The starting design is an 81-residue helical minibinder that lays its second and third helices against methylated-DNA--protein-cysteine methyltransferase, a DNA repair protein from Kosmotoga.

Target sequence: MATELGVVTTEIGAILLHADYGMLSRIELVFDSKLAPKSLPPFTTQIQEYLEGCRKTFDFPLYLPYAGFKKKVLLYVKEIPFGRVVTYGEVAKAAGSPGAARAVGQIMKRNPLPIVIPCHRVVSARGIGGFSAGLEWKRFLLELEGVSFDAI

Starting binder: MTALERYREKMAAARETVPQDDLFMAMLDVFDAYVAYPESPEPLFSEEESHEVLLAYNNAPPDEDPDDAFDDAMEAILDAR

This is the structural model for those sequences.
Amino acid sequence: MATELGVVTTEIGAILLHADYGMLSRIELVFDSKLAPKSLPPFTTQIQEYLEGCRKTFDFPLYLPYAGFKKKVLLYVKEIPFGRVVTYGEVAKAAGSPGAARAVGQIMKRNPLPIVIPCHRVVSARGIGGFSAGLEWKRFLLELEGVSFDAI
Amino acid sequence: MTALERYREKMAAARETVPQDDLFMAMLDVFDAYVAYPESPEPLFSEEESHEVLLAYNNAPPDEDPDDAFDDAMEAILDAR
């Protein structure tokens, strides 16, 4: 079996961490509070440290088999600092395609590694924007990082 | 088989087999592999042409499927050669 599972619980649900051959390949954010914690170091350890406010960056291996614009977007978003936000348009410009915010939105919607590639830090020019796991998760992660949004 | 023939085969496969909700991302994965980045082995599109295609997707009018706008822009570039 190539895929291993870690589970980190939070006050609003659980973070499921999938690793293939020692590389983190998928993260799921769910509201199911009945899942039991399941250790998968170093992934669960570092995610727990992030949730506790003790870690702002991750250094474990990631599986990112992408090219071109999608890779540029994901790598730029990966480097957005803890507690900072950027707009979809800013990401598009940084990835070399100013004005391609719709494509960035699609890439963020299908980000396989939320938190570690911090798509919650990508926001609309007009407000918090969307989030594939639901806005409650996006607000939870942003509030953890000291960022607050008033809905507009 | 030429790079163009491989590209068109992969694009046709994506449109035939990938669910509509995932189609843009599947086409983008194919397209990105053929853009002239420094590491690209089989470029068919320049980086400037890539920007044009991504803008066509972004700027698709409300009565046009953005996935079709993306595909049409890629084909218009290839047809103009």

The binder's D22, D29 and E47 form salt bridges with the target's R110, K70 and K72, respectively. Binder residues F24, M25 and L28 cover the target helix bearing A103, Q106 and I107, while helix 3 follows the target loop around S97. Below, residues numbered above 66 are the target's, and the rest are the binder's unless marked.

All structures and binding effects described here are computed, not measured. Each trial alters the template, meaning the best design so far.

## Trial 1: positions 25, 32 and 55

Q: M25 lies against K70, Q106, I107 and R110, D32 hydrogen-bonds to the backbone of F69 and K70, and L55 touches G99. Is M25->S/D32->A/L55->A an upgrade over the starting template?

A: No, it's a large predicted downgrade. S25 hydrogen-bonds to K70 but loses methionine's packing, A32 touches only A67, and A55 leaves the interface. Shrinking these side chains probably sacrifices too much contact.

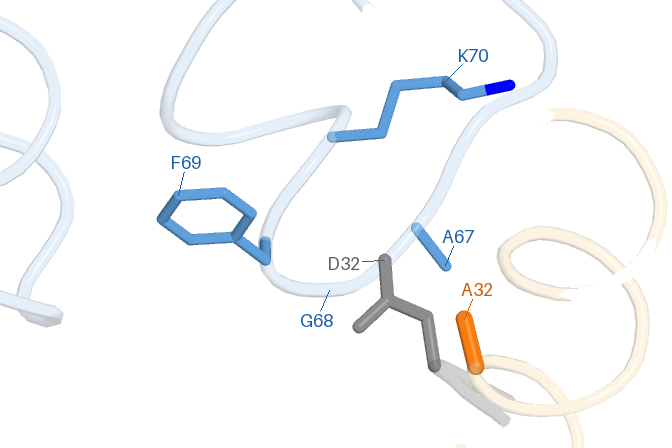
D32->A near target A67, G68, F69 and K70, with the old side chain gray, the new one orange and the target's residues blue. Each close-up shows one of several predicted models, with close polar atoms joined by dashes; the text counts only contacts that most of the models share.

## Trial 2: positions 24, 47 and 66

Q: F24 rests on A103 and Q106, E47 pairs with K72, and P66 meets R102. Does F24->W/E47->Q/P66->F bind more tightly or more loosely than the template?

A: Much more loosely, by prediction. W24 keeps the same partners and A60's backbone gains a hydrogen bond to R102, but Q47 and F66 only graze theirs. The lost salt bridge may contribute.

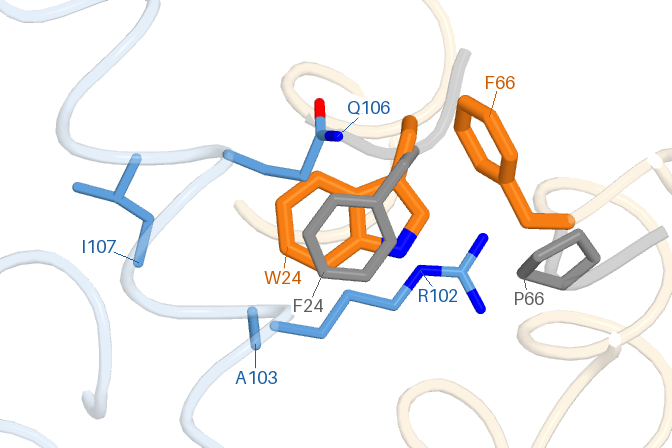
F24->W and P66->F beside target R102, A103, Q106 and I107.

## Trial 3: positions 22, 28 and 47

Q: D22 pairs with R110, L28 leans on I107, and E47 pairs with K72. Suppose someone swaps in D22->E/L28->Q/E47->Y. Is that an upgrade?

A: No, a steep predicted downgrade, and the binder cannot be placed reliably. Putting a polar amide against greasy I107 while removing an acid near K72 is a plausible cause.

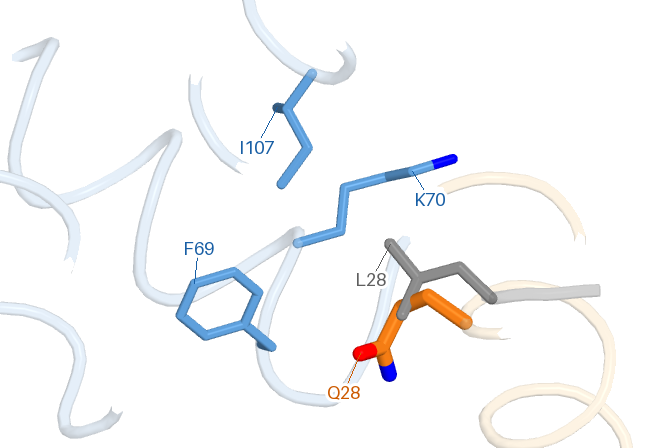
L28->Q near target F69, K70 and I107.

## Trial 4: positions 22, 29 and 54

Q: D22 and D29 balance the charges of R110 and K70, and L54 sits against F69. Does D22->Q/D29->N/L54->V show enhanced affinity over the template?

A: No, predicted affinity is greatly diminished, and no trustworthy arrangement emerges. Neutral amides cannot form salt bridges, and the shorter valine may fall short of F69.

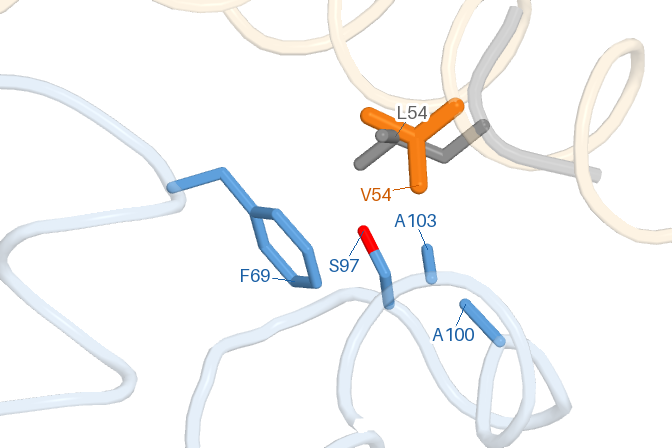
L54->V among target F69, S97, A100 and A103.

## Trial 5: positions 25 and 59

Q: M25 touches K70, Q106, I107 and R110, while N59 has no lasting partner on the target. Is M25->I/N59->D an upgrade over the template?

A: Yes, it's a predicted upgrade, and both substitutions enter the template. I25 keeps Q106, I107 and R110 but lets go of K70, and D59 stays off the interface. The less flexible isoleucine may settle more easily, or the added acid may suit this positively charged site.

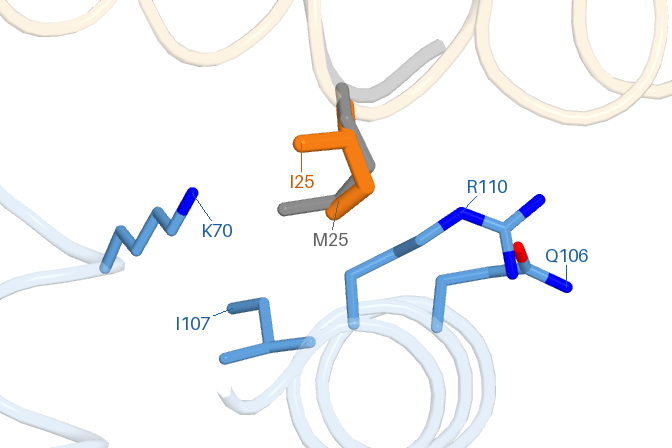
M25->I beside target K70, Q106, I107 and R110.

## Trial 6: positions 29 and 47

Q: D29 and E47 form salt bridges with K70 and K72. Does D29->P/E47->S bind more tightly or more loosely than the template?

A: Far more loosely, the prediction says, with no dependable binding geometry. Both lysines lose an acidic partner, and proline, which lacks a backbone NH, probably disturbs helix 2.

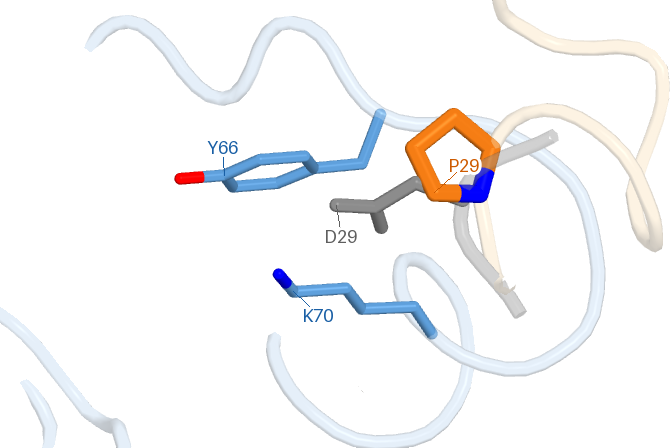
D29->P near target Y66 and K70.

## Trial 7: positions 32 and 37

Q: D32 hydrogen-bonds to the backbone of F69 and K70. Y37, in a loop, also bonds to F69's backbone and touches G68 and K72. Would swapping in D32->E/Y37->F be an upgrade?

A: No, a predicted downgrade. E32 reproduces the aspartate's contacts, whereas F37 retains only G68. That suggests the tyrosine hydroxyl matters, though the longer acid could carry its own cost.

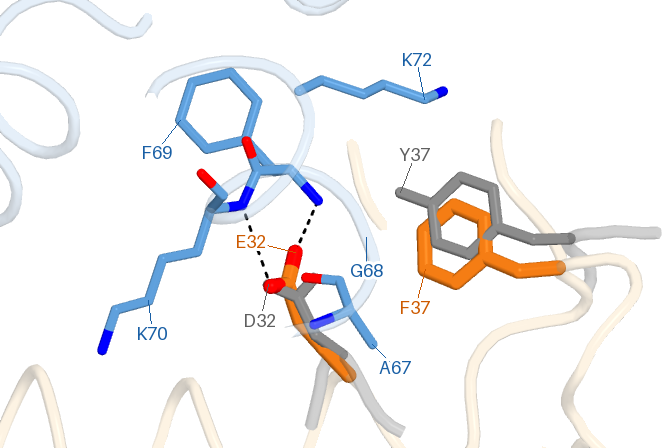
D32->E and Y37->F around target A67, G68, F69, K70 and K72.

## Trial 8: positions 24, 37 and 66

Q: F24 covers A103 and Q106, Y37 meets G68, F69 and K72, and P66 touches R102. Does F24->Q/Y37->L/P66->W show enhanced affinity?

A: No, computed affinity is sharply diminished, and the binder's position becomes uncertain. Removing the rings at 24 and 37 may weaken packing, and tryptophan may fit poorly in proline's place.

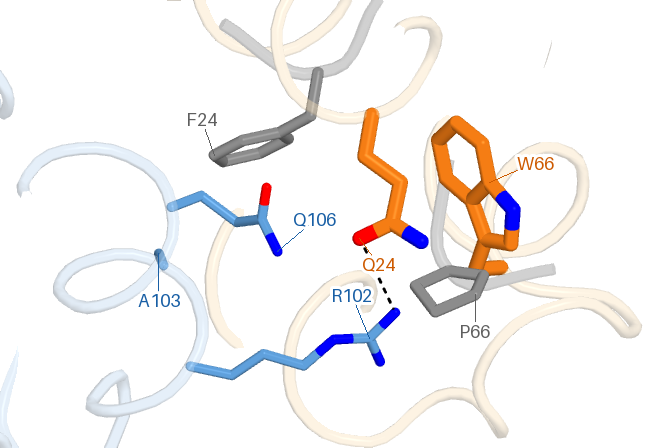
F24->Q and P66->W near target R102, A103 and Q106.

## Trial 9: positions 12 and 51

Q: A12, in helix 1, lies outside the interface. H51 hydrogen-bonds to S97 and rests against S97 and P98. Is A12->R/H51->S an upgrade over the template?

A: No, it's a predicted downgrade. S51 keeps S97 and adds a bond to G96's backbone but loses P98, while R12 finds no partner. Histidine's ring may be worth more than the new bond, or the positive site may disfavor an added arginine.

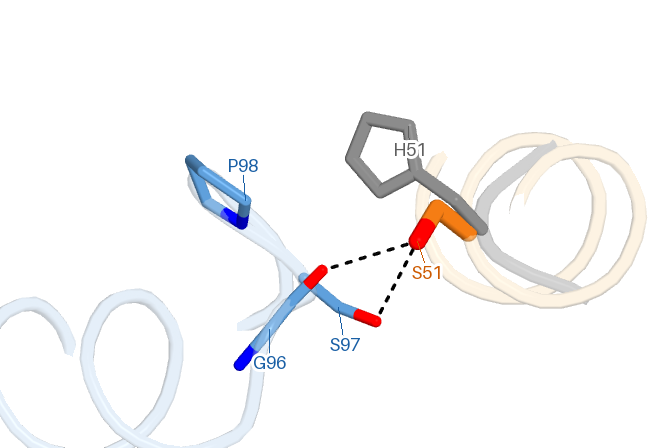
H51->S beside target G96, S97 and P98.

## Trial 10: positions 25 and 50

Q: I25 nestles against Q106, I107 and R110, while S50 makes no consistent contact. Does I25->N/S50->E bind more tightly or more loosely than the template?

A: More tightly, by prediction, so both substitutions carry forward. N25 hydrogen-bonds to K70 and Q106's backbone while still touching R110. E50 reaches F69 and bonds to its backbone, and L28 gains contact with K70. The new hydrogen bonds probably help, though neither substitution can take sole credit.

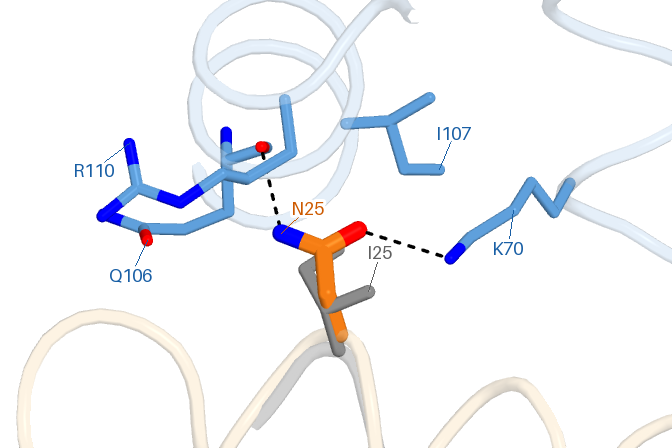
I25->N among target K70, Q106, I107 and R110.

## Trial 11: positions 54 and 57

Q: L54 contacts F69, and Y57 lies across R102, A103 and Q106. Suppose someone swaps in L54->F/Y57->E. Is that an upgrade?

A: No, a large predicted downgrade, without a credible bound arrangement. Phenylalanine may crowd F69, and glutamate, despite the nearby arginine, probably cannot replace tyrosine's broad surface.

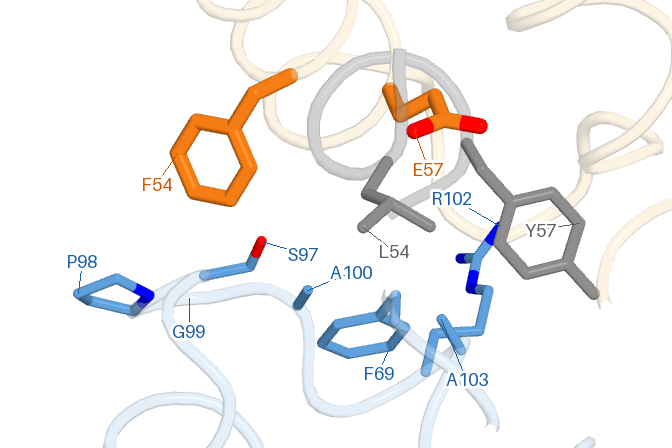
L54->F and Y57->E laid onto the earlier design's pose, near target F69, R102 and A103.

## Trial 12: positions 51 and 58

Q: H51 meets S97 and P98, and N58 hydrogen-bonds to the backbone of G99, A101 and R102. Does H51->Y/N58->E show enhanced affinity?

A: No, predicted affinity is greatly diminished, and the complex is too uncertain to read. Both side chains grow, and glutamate cannot donate hydrogen bonds as an amide does, so the fit along this loop may suffer.

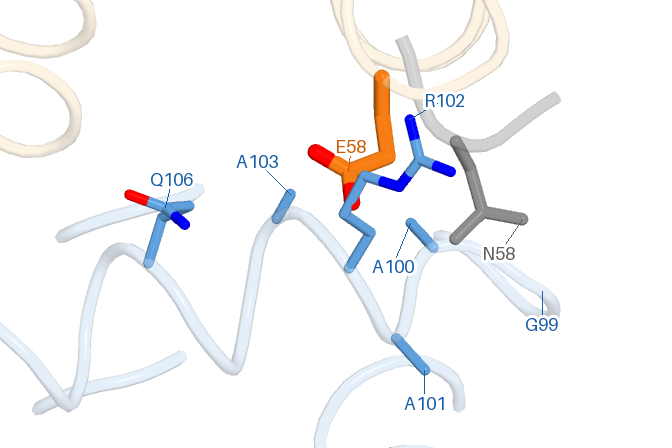
N58->E laid onto the earlier design's pose, near target G99, A100, A101 and R102.

## Trial 13: positions 22, 25 and 37

Q: D22 pairs with R110, N25 bonds to K70 and Q106, and Y37 now touches just G68 and K72. Is D22->E/N25->D/Y37->N an upgrade over the template?

A: No, it's a predicted downgrade. E22 preserves the salt bridge, and D25 forms one with K70 but loses the bond to Q106's backbone. N37 disengages. These losses seem to outweigh the extra charge pair.

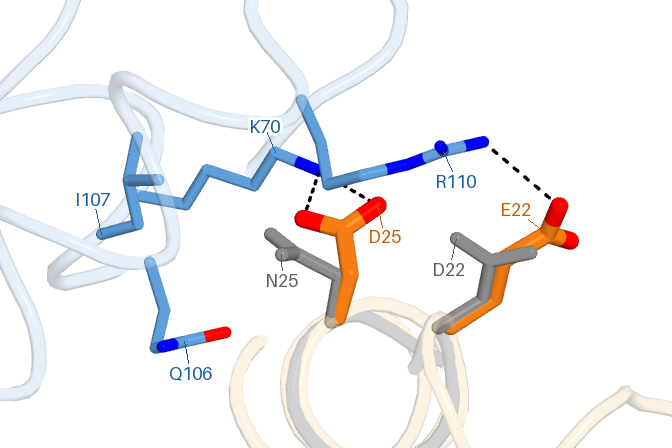
N25->D and D22->E beside target K70, Q106, I107 and R110.

## Trial 14: positions 47, 51 and 54

Q: Along helix 3, E47 pairs with K72, H51 bonds to S97, and L54 touches F69. Does E47->P/H51->F/L54->M bind more tightly or more loosely?

A: Much more loosely, as modelled. P47 loses K72, although Y37 gains a hydrogen bond to it. F51 covers S97 and P98 without bonding, and M54 touches F69 and S97. The lost polar interactions and a proline in the helix are likely costs.

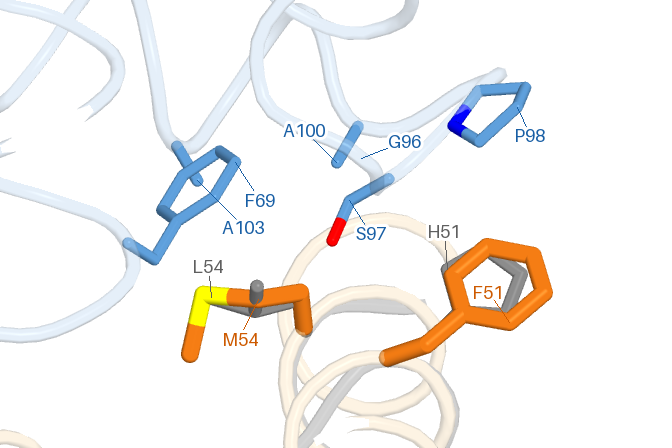
H51->F and L54->M near target F69, S97 and P98.

## Trial 15: positions 25, 50 and 58

Q: N25 bonds to K70 and Q106, E50 to F69, and N58 to G99, A101 and R102. Would swapping in N25->T/E50->Q/N58->D be an upgrade?

A: No, a severe predicted downgrade. T25 touches Q106 and R110 without hydrogen bonds, Q50 merely brushes G68 and F69, and L28 loses K70. D58 trades the bond to G99's backbone for one to A103's. Undoing the contacts gained in trial 10 probably contributes.

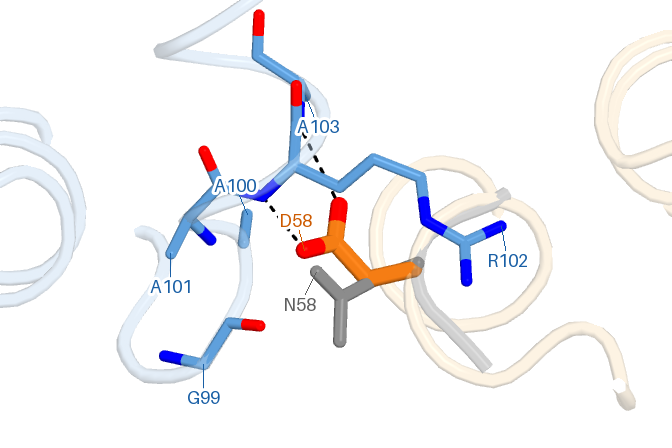
N58->D along target G99 to A103.

## Trial 16: positions 37 and 50

Q: Y37 rests on G68 and K72, and E50 lies against F69, bonding to its backbone. Does Y37->N/E50->F show enhanced affinity over the template?

A: No, computed affinity is diminished. N37 loses its hold, and F50 touches F69 without a hydrogen bond. L54 picks up A100, but L28 and D32 lose some packing. A ring at 50 apparently cannot offset these losses.

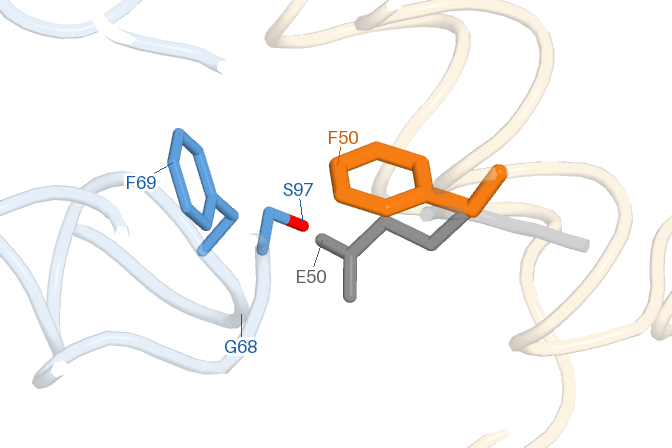
E50->F near target G68, F69 and S97.

## Trial 17: positions 14, 33 and 58

Q: A14 is off the interface, A33 skims A67, and N58 bonds to the backbone of G99, A101 and R102. Is A14->V/A33->L/N58->Q an upgrade over the template?

A: Yes, it's a predicted upgrade, and the template takes all three. V14 still has no target partner, and L33 still only skims A67. Q58 keeps the bonds to A101 and R102 and now rests against G99. The contacts offer no clear explanation, though glutamine generally favors a helix more than asparagine does.

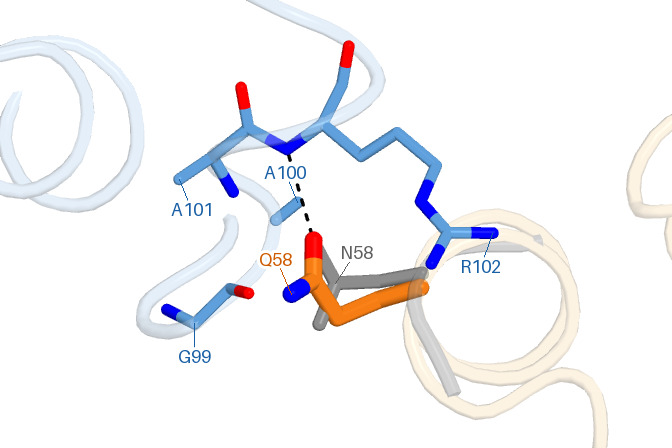
N58->Q beside target G99, A100, A101 and R102.

## Trial 18: positions 28 and 29

Q: L28 touches K70 and I107, and D29 pairs with K70. Does L28->P/D29->E bind more tightly or more loosely than the template?

A: Far more loosely, by prediction, with no reliable placement. Glutamate preserves the charge, so suspicion falls mainly on proline, which removes leucine's bulk and may bend helix 2.

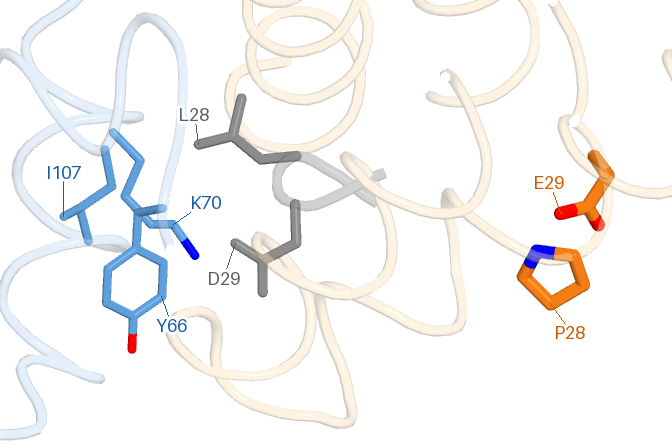
D29->E and L28->P laid onto the earlier design's pose, near target Y66, K70 and I107.

## Trial 19: positions 21 and 24

Q: D21's backbone hydrogen-bonds to R110, and F24 sits on A103 and Q106. Suppose someone swaps in D21->S/F24->M. Is that an upgrade?

A: No, a large predicted downgrade. Neither new residue holds on to the target. L28 also loses I107, D32 its bond to F69, and Y37 its contact with K72, suggesting that the whole binder shifts.

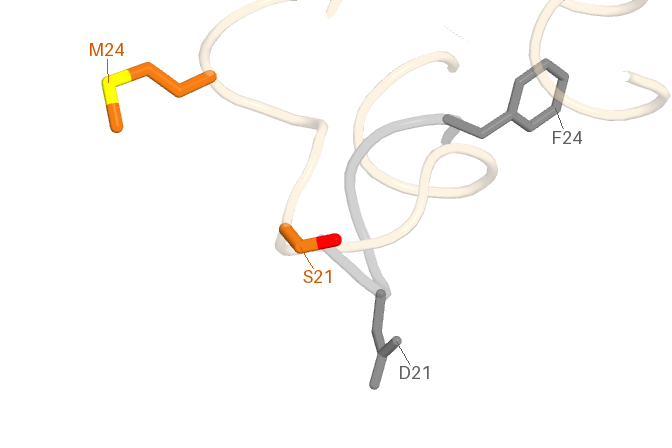
F24->M and D21->S, with the old binder laid onto the new pose and no target residue near enough to draw.

## What the target wants

The best design comes from trial 17. It differs from the start by A14->V/M25->N/A33->L/S50->E/N58->Q/N59->D and is predicted to bind far better, with a confidently modelled interface.

Final binder: MTALERYREKMAAVRETVPQDDLFNAMLDVFDLYVAYPESPEPLFSEEEEHEVLLAYQDAPPDEDPDDAFDDAMEAILDAR

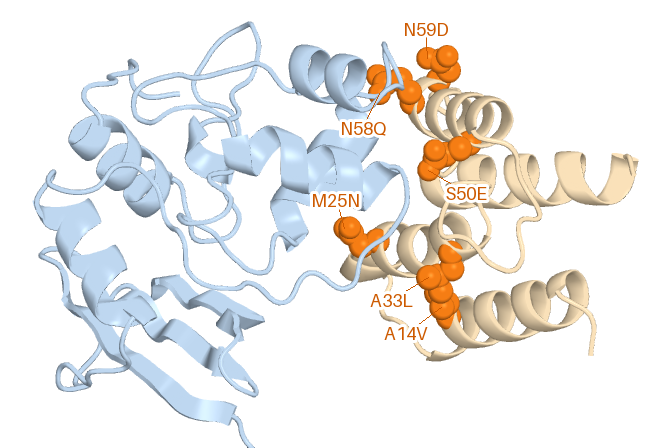
The final complex, with the target pale blue, the binder pale orange and side chains that differ from the start as orange spheres.

Because substitutions always come in groups here, the preference at any single position is an inference.

The predictions favor acids at binder positions 22, 29 and 47, facing the target's R110, K70 and K72. They also favor side chains that hydrogen-bond to exposed target backbone: acids at 32 and 50 beside F69, and neutral amides at 25 and 58, with asparagine reaching Q106 and glutamine reaching A101 and R102.

For packing, they favor the binder's aromatic F24 and Y57 over the target's A103 and Q106, and its L28 and L54 against I107 and F69. Rings bearing polar groups suit the target's loops, with Y37 by G68 and H51 by S97 and P98.

The predictions disfavor designs that put proline in the contacting helices, neutralize the salt-bridging acids, strip away the interface rings or turn the amides at 25 and 58 into acids. Even at this positively charged site, added negative charge appears to be a poor trade when it costs packing or a bond to the target's backbone.